A nanobody against GroES, replacement by replacement

GroES is the bacterial co-chaperonin that caps the GroEL folding chamber. The site considered here combines its N-terminal segment with nearby strands and loops, where hydrophobic side chains lie among charged ones.

Target sequence: MKLRPIEDNVVVKIAAAAEEKTIGGIIIPDTAKEKPQIAEVIAVGTDEDLQAVVKVGDNVLYGKYSGTEVELDGEKYLILSKSDILAIVEE

Starting nanobody: QLQLVESGGGLVQAGGSMRLSCAASGFSDHSILGWHRQAPGKQRELVAKIDLGRTDYDDSVKGRFTISRDNTKNTVYLQMNSLKVEDTAVYYCAAVTHEYDAVESYWGQGTQVTVSS

None of these binders has been made or tested, so every structure and binding effect described is a prediction. Residues are numbered sequentially along each chain, without an antibody numbering scheme.

The starting nanobody relies mostly on its third binding loop, CDR3, whose backbone hydrogen-bonds to the backbone of GroES Met1, Leu3 and Val44. The other loops, CDR1 and CDR2, meet the target's Glu75. Each round makes replacements in the nanobody, starting from the best design so far, and is judged against that design.

Problem: In round 1, what happens with K49T in CDR2 and H98Q in CDR3?

Solution: Predicted affinity falls sharply. The binder's Lys49 forms a salt bridge with GroES Glu75, while its His98 rests against the target's Ile42 and Tyr77 and hydrogen-bonds to the latter. The variant has no reliable bound structure. Losing the charge or the ring could be responsible, and neither replacement is kept.

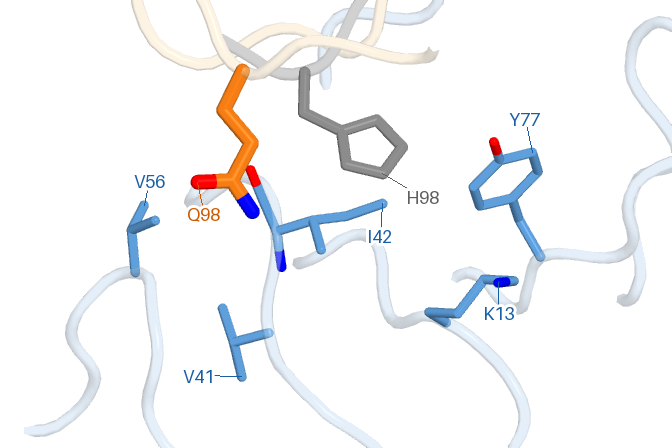
H98Q near GroES Ile42 and Tyr77, with the old side chain in gray, the new one in orange and target residues in blue. Here and below, any dashes link polar atoms that lie close in one sampled model; some don't hold up in repeat predictions, and the text doesn't count them.

Problem: How do the CDR3 replacements A102L and S105N fare in round 2?

Solution: They are expected to hurt badly and are dropped. Ala102 lies against GroES Lys2 and Arg4, and Ser105 hydrogen-bonds to the target's Met1 and Asp73. Larger side chains may crowd this stretch, although the variant's placement is too uncertain to show it.

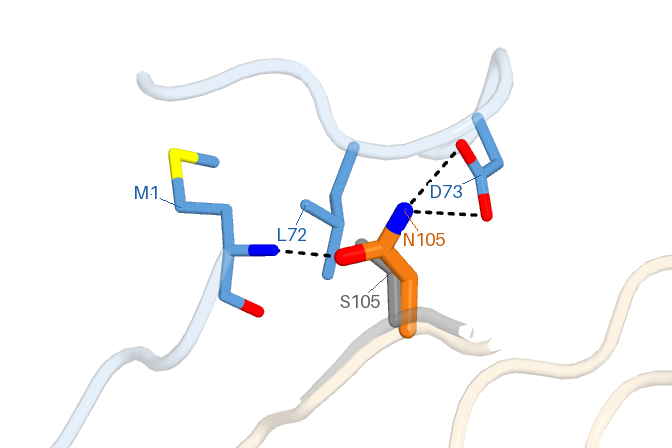
S105N beside GroES Met1, Leu72 and Asp73.

Problem: Round 3 pairs E99F with V103I, both in CDR3. What follows?

Solution: Predicted affinity decreases, and the pair is set aside. Glu99 only grazes GroES Ile42 and Ala43, whereas Val103 sits against the target's Leu72 and Tyr77. With no dependable model of the new complex, neither replacement can be singled out.

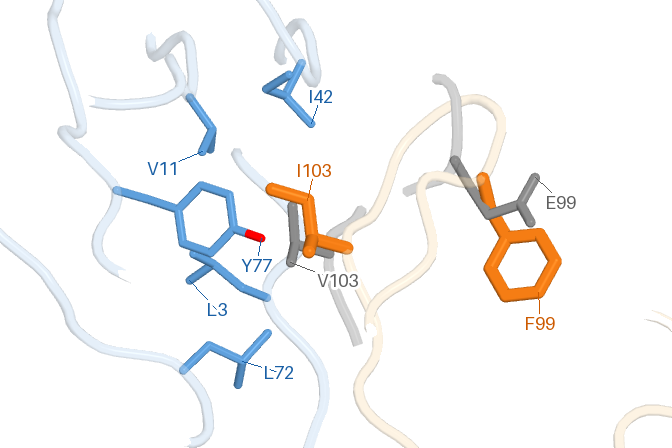
V103I and E99F, with GroES Leu3, Val11, Ile42, Leu72 and Tyr77.

Problem: What does D101Y do alone in round 4?

Solution: It is predicted to impair binding, so the starting design stays. Asp101 in CDR3 brushes the target around Arg4 and Ala43. Tyrosine adds bulk and removes a negative charge near that arginine. Either might matter, but its new contacts cannot be assigned.

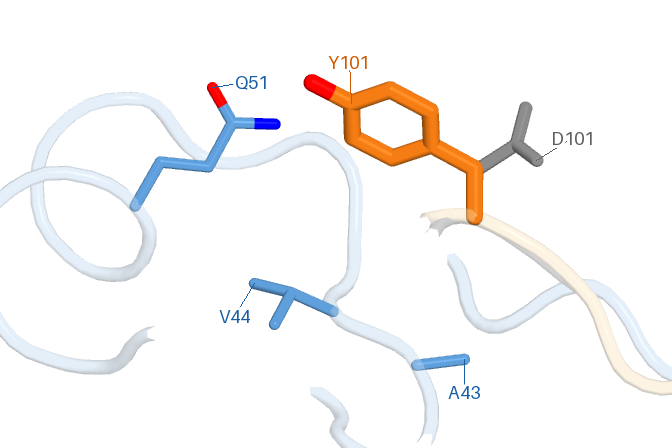
D101Y near GroES Ala43, Val44 and Gln51.

Problem: Round 5 lengthens a CDR3 side chain with V96I. What is the effect?

Solution: Predicted affinity increases, and V96I is carried forward. Valine touches GroES Leu72, while isoleucine lies against the target's Glu75 instead. The binder's Ser105 also stops packing against GroES Asp73. The extra carbon may fill space beside the nonpolar stem of the glutamate, though this exchange of contacts does not fully explain the gain.

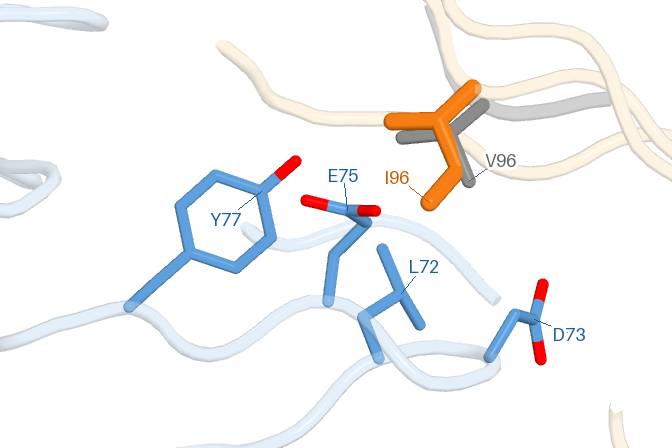
V96I among GroES Leu72, Asp73, Glu75 and Tyr77.

Problem: How does the design respond to V103M in round 6?

Solution: The replacement is expected to reduce affinity and is not kept. Methionine preserves the backbone bond to GroES Leu3 and gains packing against the target's Leu3 and Val11, but gives up its Leu72. A long, flexible side chain may fit this hydrophobic patch less snugly than a branched one.

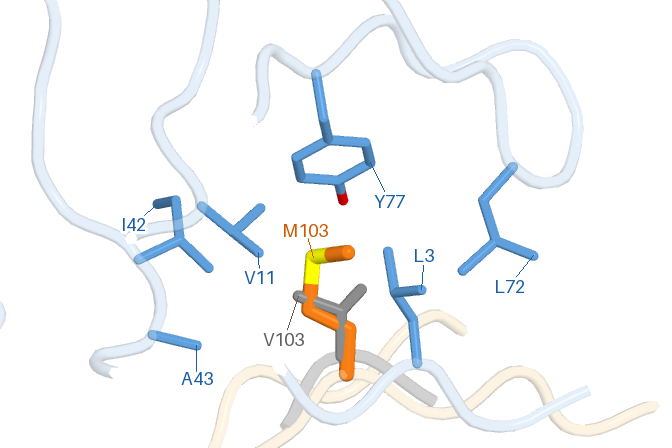
V103M with GroES Leu3, Val11, Ile42, Leu72 and Tyr77.

Problem: What comes of combining H30R in CDR1 with V103I in round 7?

Solution: Predicted affinity rises, and both replacements are kept. Ile103 trades GroES Ile42 for Leu3 and Val11 while holding on to Tyr77 and, unlike methionine, Leu72. The binder's Ile96 now reaches that leucine too. Arg30 skims the target's Ile42 and Val56, where histidine has no lasting contact.

Fuller hydrophobic packing is a plausible cause, but the two replacements are not separated. V103I also appears in round 3, with a different partner and background, so it does not guarantee a gain.

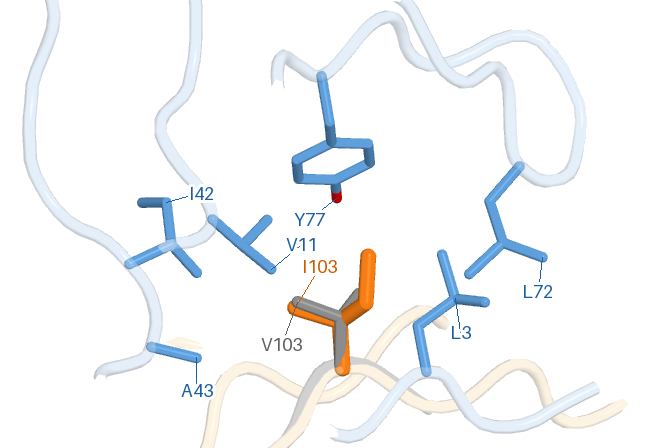
V103I surrounded by GroES Leu3, Val11, Ile42, Leu72 and Tyr77.

Problem: Round 8 tries I96L and A102V in CDR3. How do they compare?

Solution: They are predicted to impair binding severely and are discarded. Leu96 adds GroES Asp73 to its neighbors, and Val102 still meets the target's Lys2 and Arg4. Elsewhere, however, the binder's Tyr100 loses its backbone bond to GroES Val44 and its contact with Val56, and Ile103 leaves the target's Leu72. The new shapes may shift the loop, at a cost that a new salt bridge from binder Asp51 to GroES Lys13 does not repay.

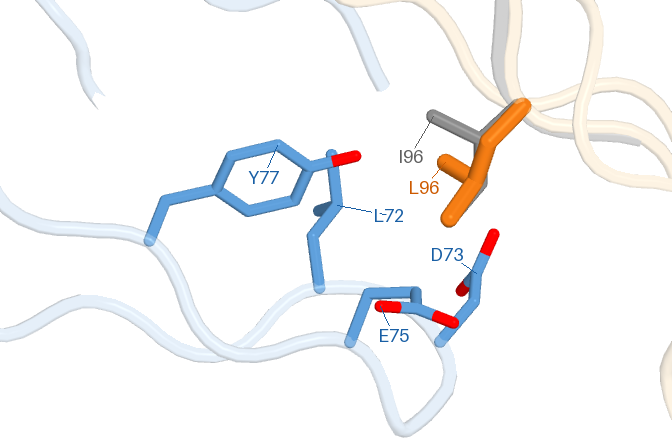
I96L beside GroES Leu72, Asp73, Glu75 and Tyr77.

Problem: D101E and S105T each add a carbon in round 9. What is the result?

Solution: Predicted affinity decreases steeply, so neither stays. In the best design so far, Asp101 forms a salt bridge with GroES Arg4, which Glu101 merely brushes. Thr105 retains hydrogen bonds to the target's Met1 and Asp73, but both it and Ile96 lose GroES Leu72. Tyr100 again loses its backbone bond to the target's Val44, suggesting that even conservative replacements can unseat CDR3.

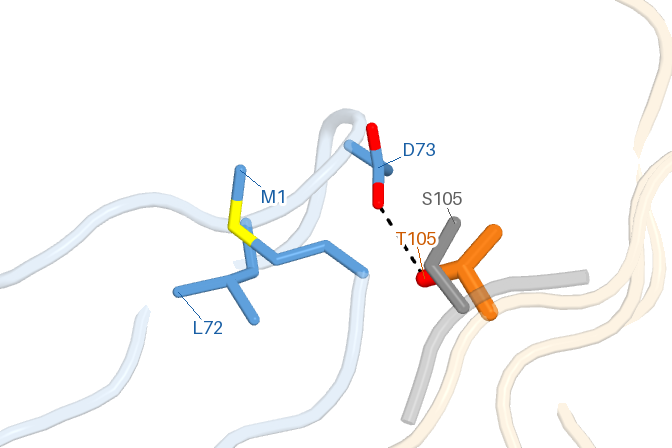
S105T next to GroES Met1, Leu72 and Asp73.

Problem: Where do Y100L and I103T take the design in round 10?

Solution: They are expected to reduce affinity greatly and are dropped. Tyr100 lies against GroES Val44 and Val56, and Ile103 against the target's Leu3, Val11, Leu72 and Tyr77. A polar threonine would probably suit that oily patch poorly, but the variant cannot be placed reliably, and Leu100 may share the blame.

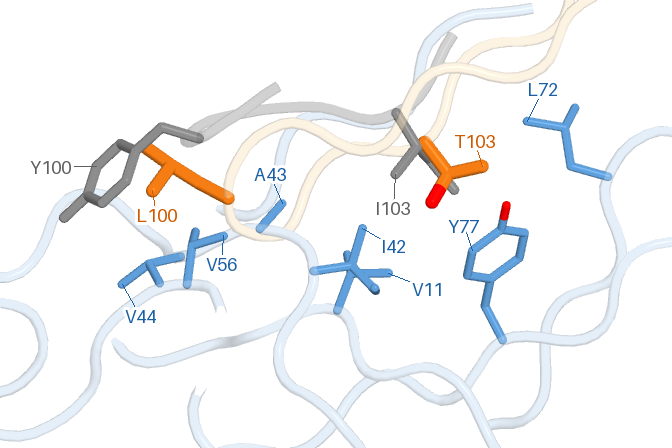
I103T and Y100L, overlaid on the earlier design's pose, with GroES Val11, Val44, Val56, Leu72 and Tyr77.

Problem: What do H98Y and I103V do in round 11?

Solution: Predicted affinity falls a long way, and the pair is rejected. Tyr98 keeps histidine's partners and adds a hydrogen bond to GroES Lys13, which also gains a salt bridge from binder Asp51. Val103 packs against the target's Ile42 in place of Leu3 and Val11. That thinner packing may contribute, but the contacts do not account for so large a drop.

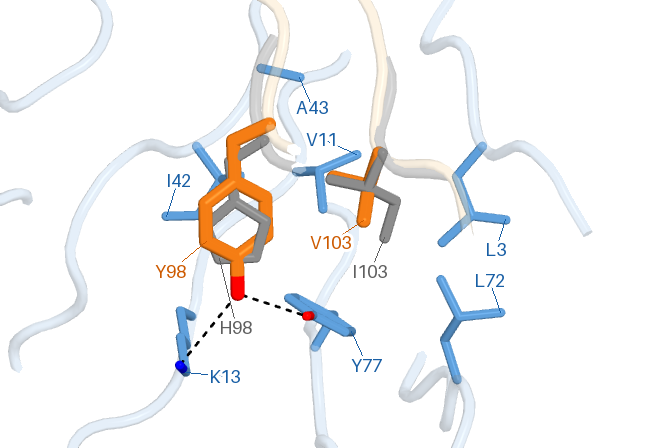
I103V and H98Y with GroES Leu3, Val11, Lys13, Ile42 and Tyr77.

Problem: Round 12 combines L52R in CDR2 with Y100P in CDR3. How does it turn out?

Solution: The pair is predicted to improve binding and joins the best design so far. Leu52 has no stable partner, whereas Arg52 forms a salt bridge with GroES Glu40. Pro100 gives up tyrosine's packing against the target's Val44 and Val56 but keeps the backbone bond to Val44, which proline can accept through its carbonyl. The gain could come from the new charge pair, a stiffer loop or both.

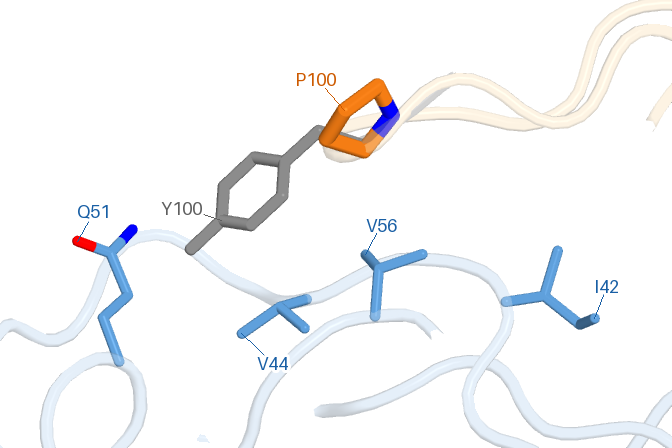
Y100P near GroES Ile42, Val44, Gln51 and Val56.

Problem: What is the effect of D101F with S105K in round 13?

Solution: These are expected to hurt considerably and are left behind. Phe101, like aspartate, makes only glancing contact. Lys105 gains a salt bridge with GroES Asp73, but the binder's framework residue Trp107 loses its contact with that aspartate, and Ile103 loses the target's Val11. The added bulk may disturb neighboring packing while leaving the phenyl ring little to bury against.

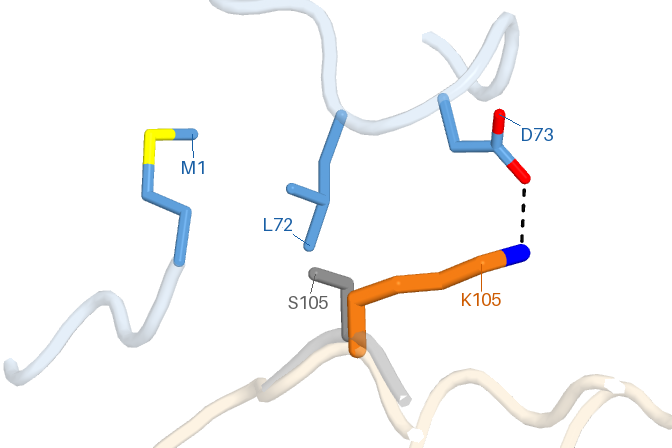
S105K alongside GroES Met1, Leu72 and Asp73.

Problem: How do H98L and P100V fare in round 14?

Solution: Predicted affinity decreases markedly, and neither is retained. No trustworthy bound arrangement emerges, so any explanation rests on chemistry. Leucine cannot reproduce histidine's hydrogen bond to GroES Tyr77, and valine removes proline's restraint where the loop meets the target's Val44.

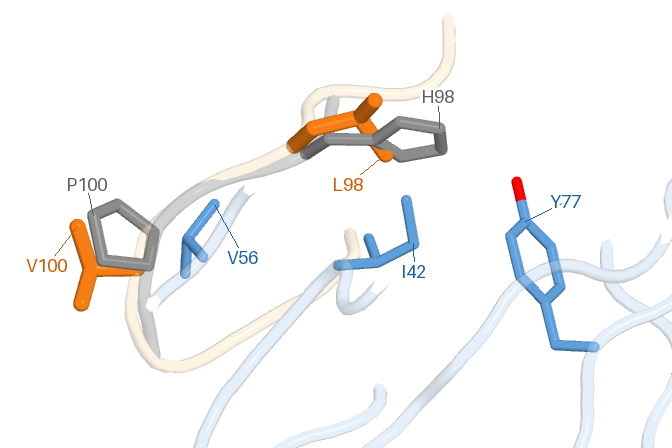
P100V and H98L with GroES Ile42, Val56 and Tyr77.

Problem: Round 15 makes a single CDR1 replacement, I32T. What changes?

Solution: It is predicted to impair binding, so Ile32 stays. Threonine still touches GroES Glu75 and adds a hydrogen bond to the target's Lys13, which also pairs with binder Asp51. Polar groups must shed water to meet, and these bonds may not offset that cost and the smaller hydrophobic surface.

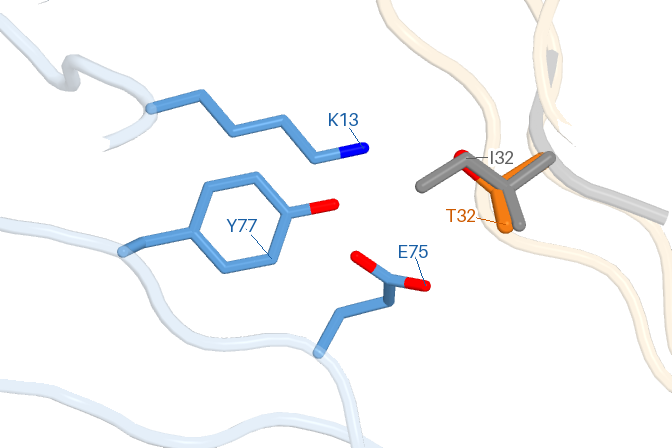
I32T near GroES Lys13, Glu75 and Tyr77.

Problem: What happens when H98F accompanies D101E in round 16?

Solution: Predicted affinity falls heavily, and both are dropped. Phenylalanine offers a ring but cannot make histidine's hydrogen bond to GroES Tyr77, while glutamate lengthens a side chain that only skirts the target near Arg4. The modelled complex is too uncertain to tell which matters more.

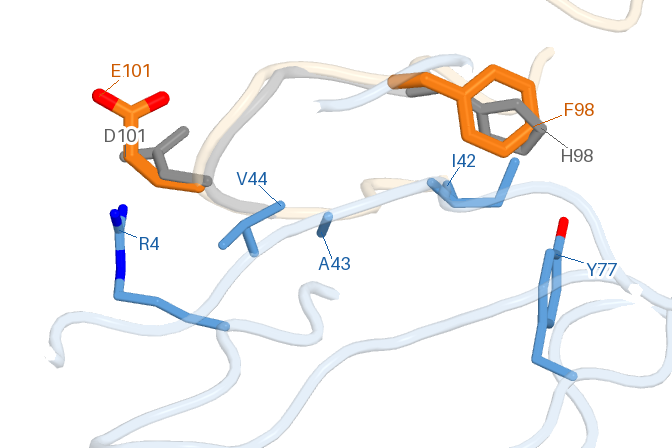
D101E and H98F with GroES Arg4, Ile42, Ala43, Val44 and Tyr77.

Problem: Round 17 introduces I96M and S105A. How does the design respond?

Solution: The pair is expected to reduce affinity and is not adopted. Met96 touches GroES Leu72 and Glu75, just as isoleucine does. Ala105 keeps its backbone pairing with the target's Met1 but, lacking a hydroxyl, only rests against Asp73 without a hydrogen bond. It also leaves GroES Leu72, and Ile103 slips off the target's Val11. The missing hydroxyl is a likely contributor, though it is not tested alone.

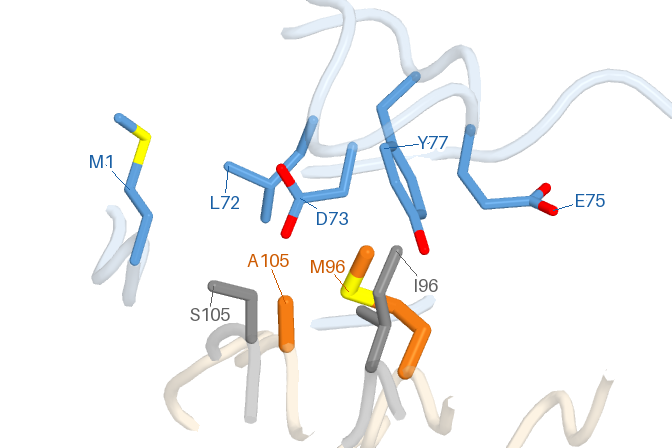
I96M and S105A among GroES Met1, Leu72, Asp73, Glu75 and Tyr77.

Problem: What do D101N and I103V bring in round 18?

Solution: Predicted affinity decreases, so neither is kept. Asn101 makes the same light contacts as aspartate, without the charge. Val103 holds the backbone bond to GroES Leu3, but its packing shrinks to the target's Tyr77. As in round 11, valine appears to underfill the patch, although the lost charge may also count.

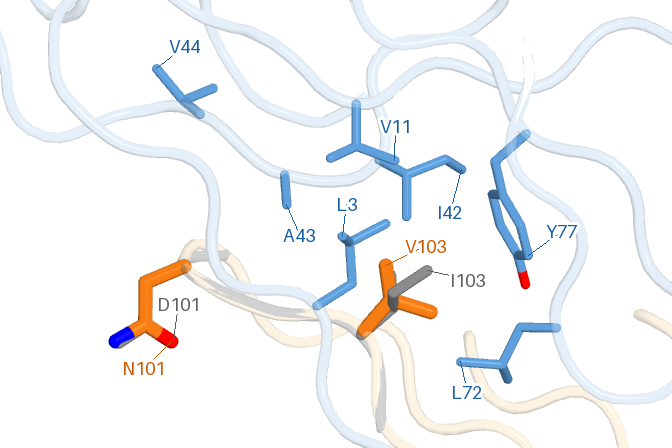
I103V and D101N with GroES Leu3, Val11, Val44, Leu72 and Tyr77.

The best design overall is the one from round 12. It carries H30R, L52R, V96I, Y100P and V103I, its modelled interface is confident, and its predicted affinity is far higher than that of the starting nanobody.

Final nanobody: QLQLVESGGGLVQAGGSMRLSCAASGFSDRSILGWHRQAPGKQRELVAKIDRGRTDYDDSVKGRFTISRDNTKNTVYLQMNSLKVEDTAVYYCAAITHEPDAIESYWGQGTQVTVSS

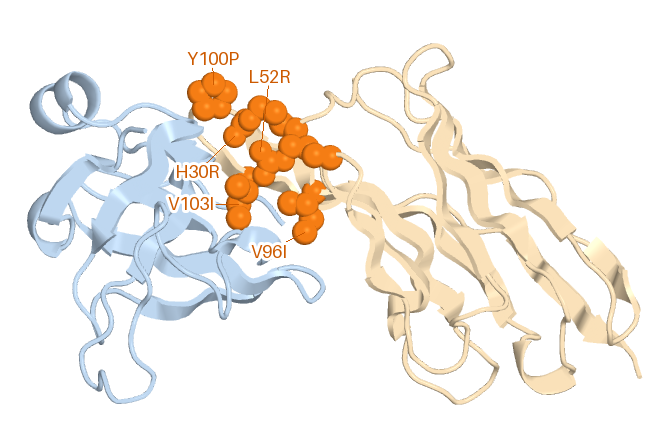
The whole final complex, with GroES in pale blue, the nanobody in pale orange and side chains that differ from the start as orange spheres.

For this site, the predictions favor a CDR3 whose backbone pairs with GroES Met1, Leu3 and Val44 through binder positions 105, 103 and 100. They favor isoleucine at 103, spanning the target's Leu3, Val11, Leu72 and Tyr77, and isoleucine at 96, against its Leu72 and Glu75. V96I is the only gain isolated by a single replacement. The binder's His98 supplies a ring and a hydrogen bond to GroES Tyr77, and its Ser105 a small hydroxyl for the target's Asp73. Proline suits position 100, while 101 does best as aspartate and 102 as alanine, though most of these preferences rest on paired replacements.

Around that core, the favored binder sets Ile32 and Lys49 against GroES Glu75, Arg52 against Glu40 and Trp107 against Asp73. The predictions argue against extra bulk at binder positions 101, 102 and 105, against replacing His98, and against a polar or long, flexible side chain at 103. They also discourage trading the fit of the loops for extra polar bonds: every variant that gains a bond to GroES Lys13 has lower predicted affinity than the design it comes from.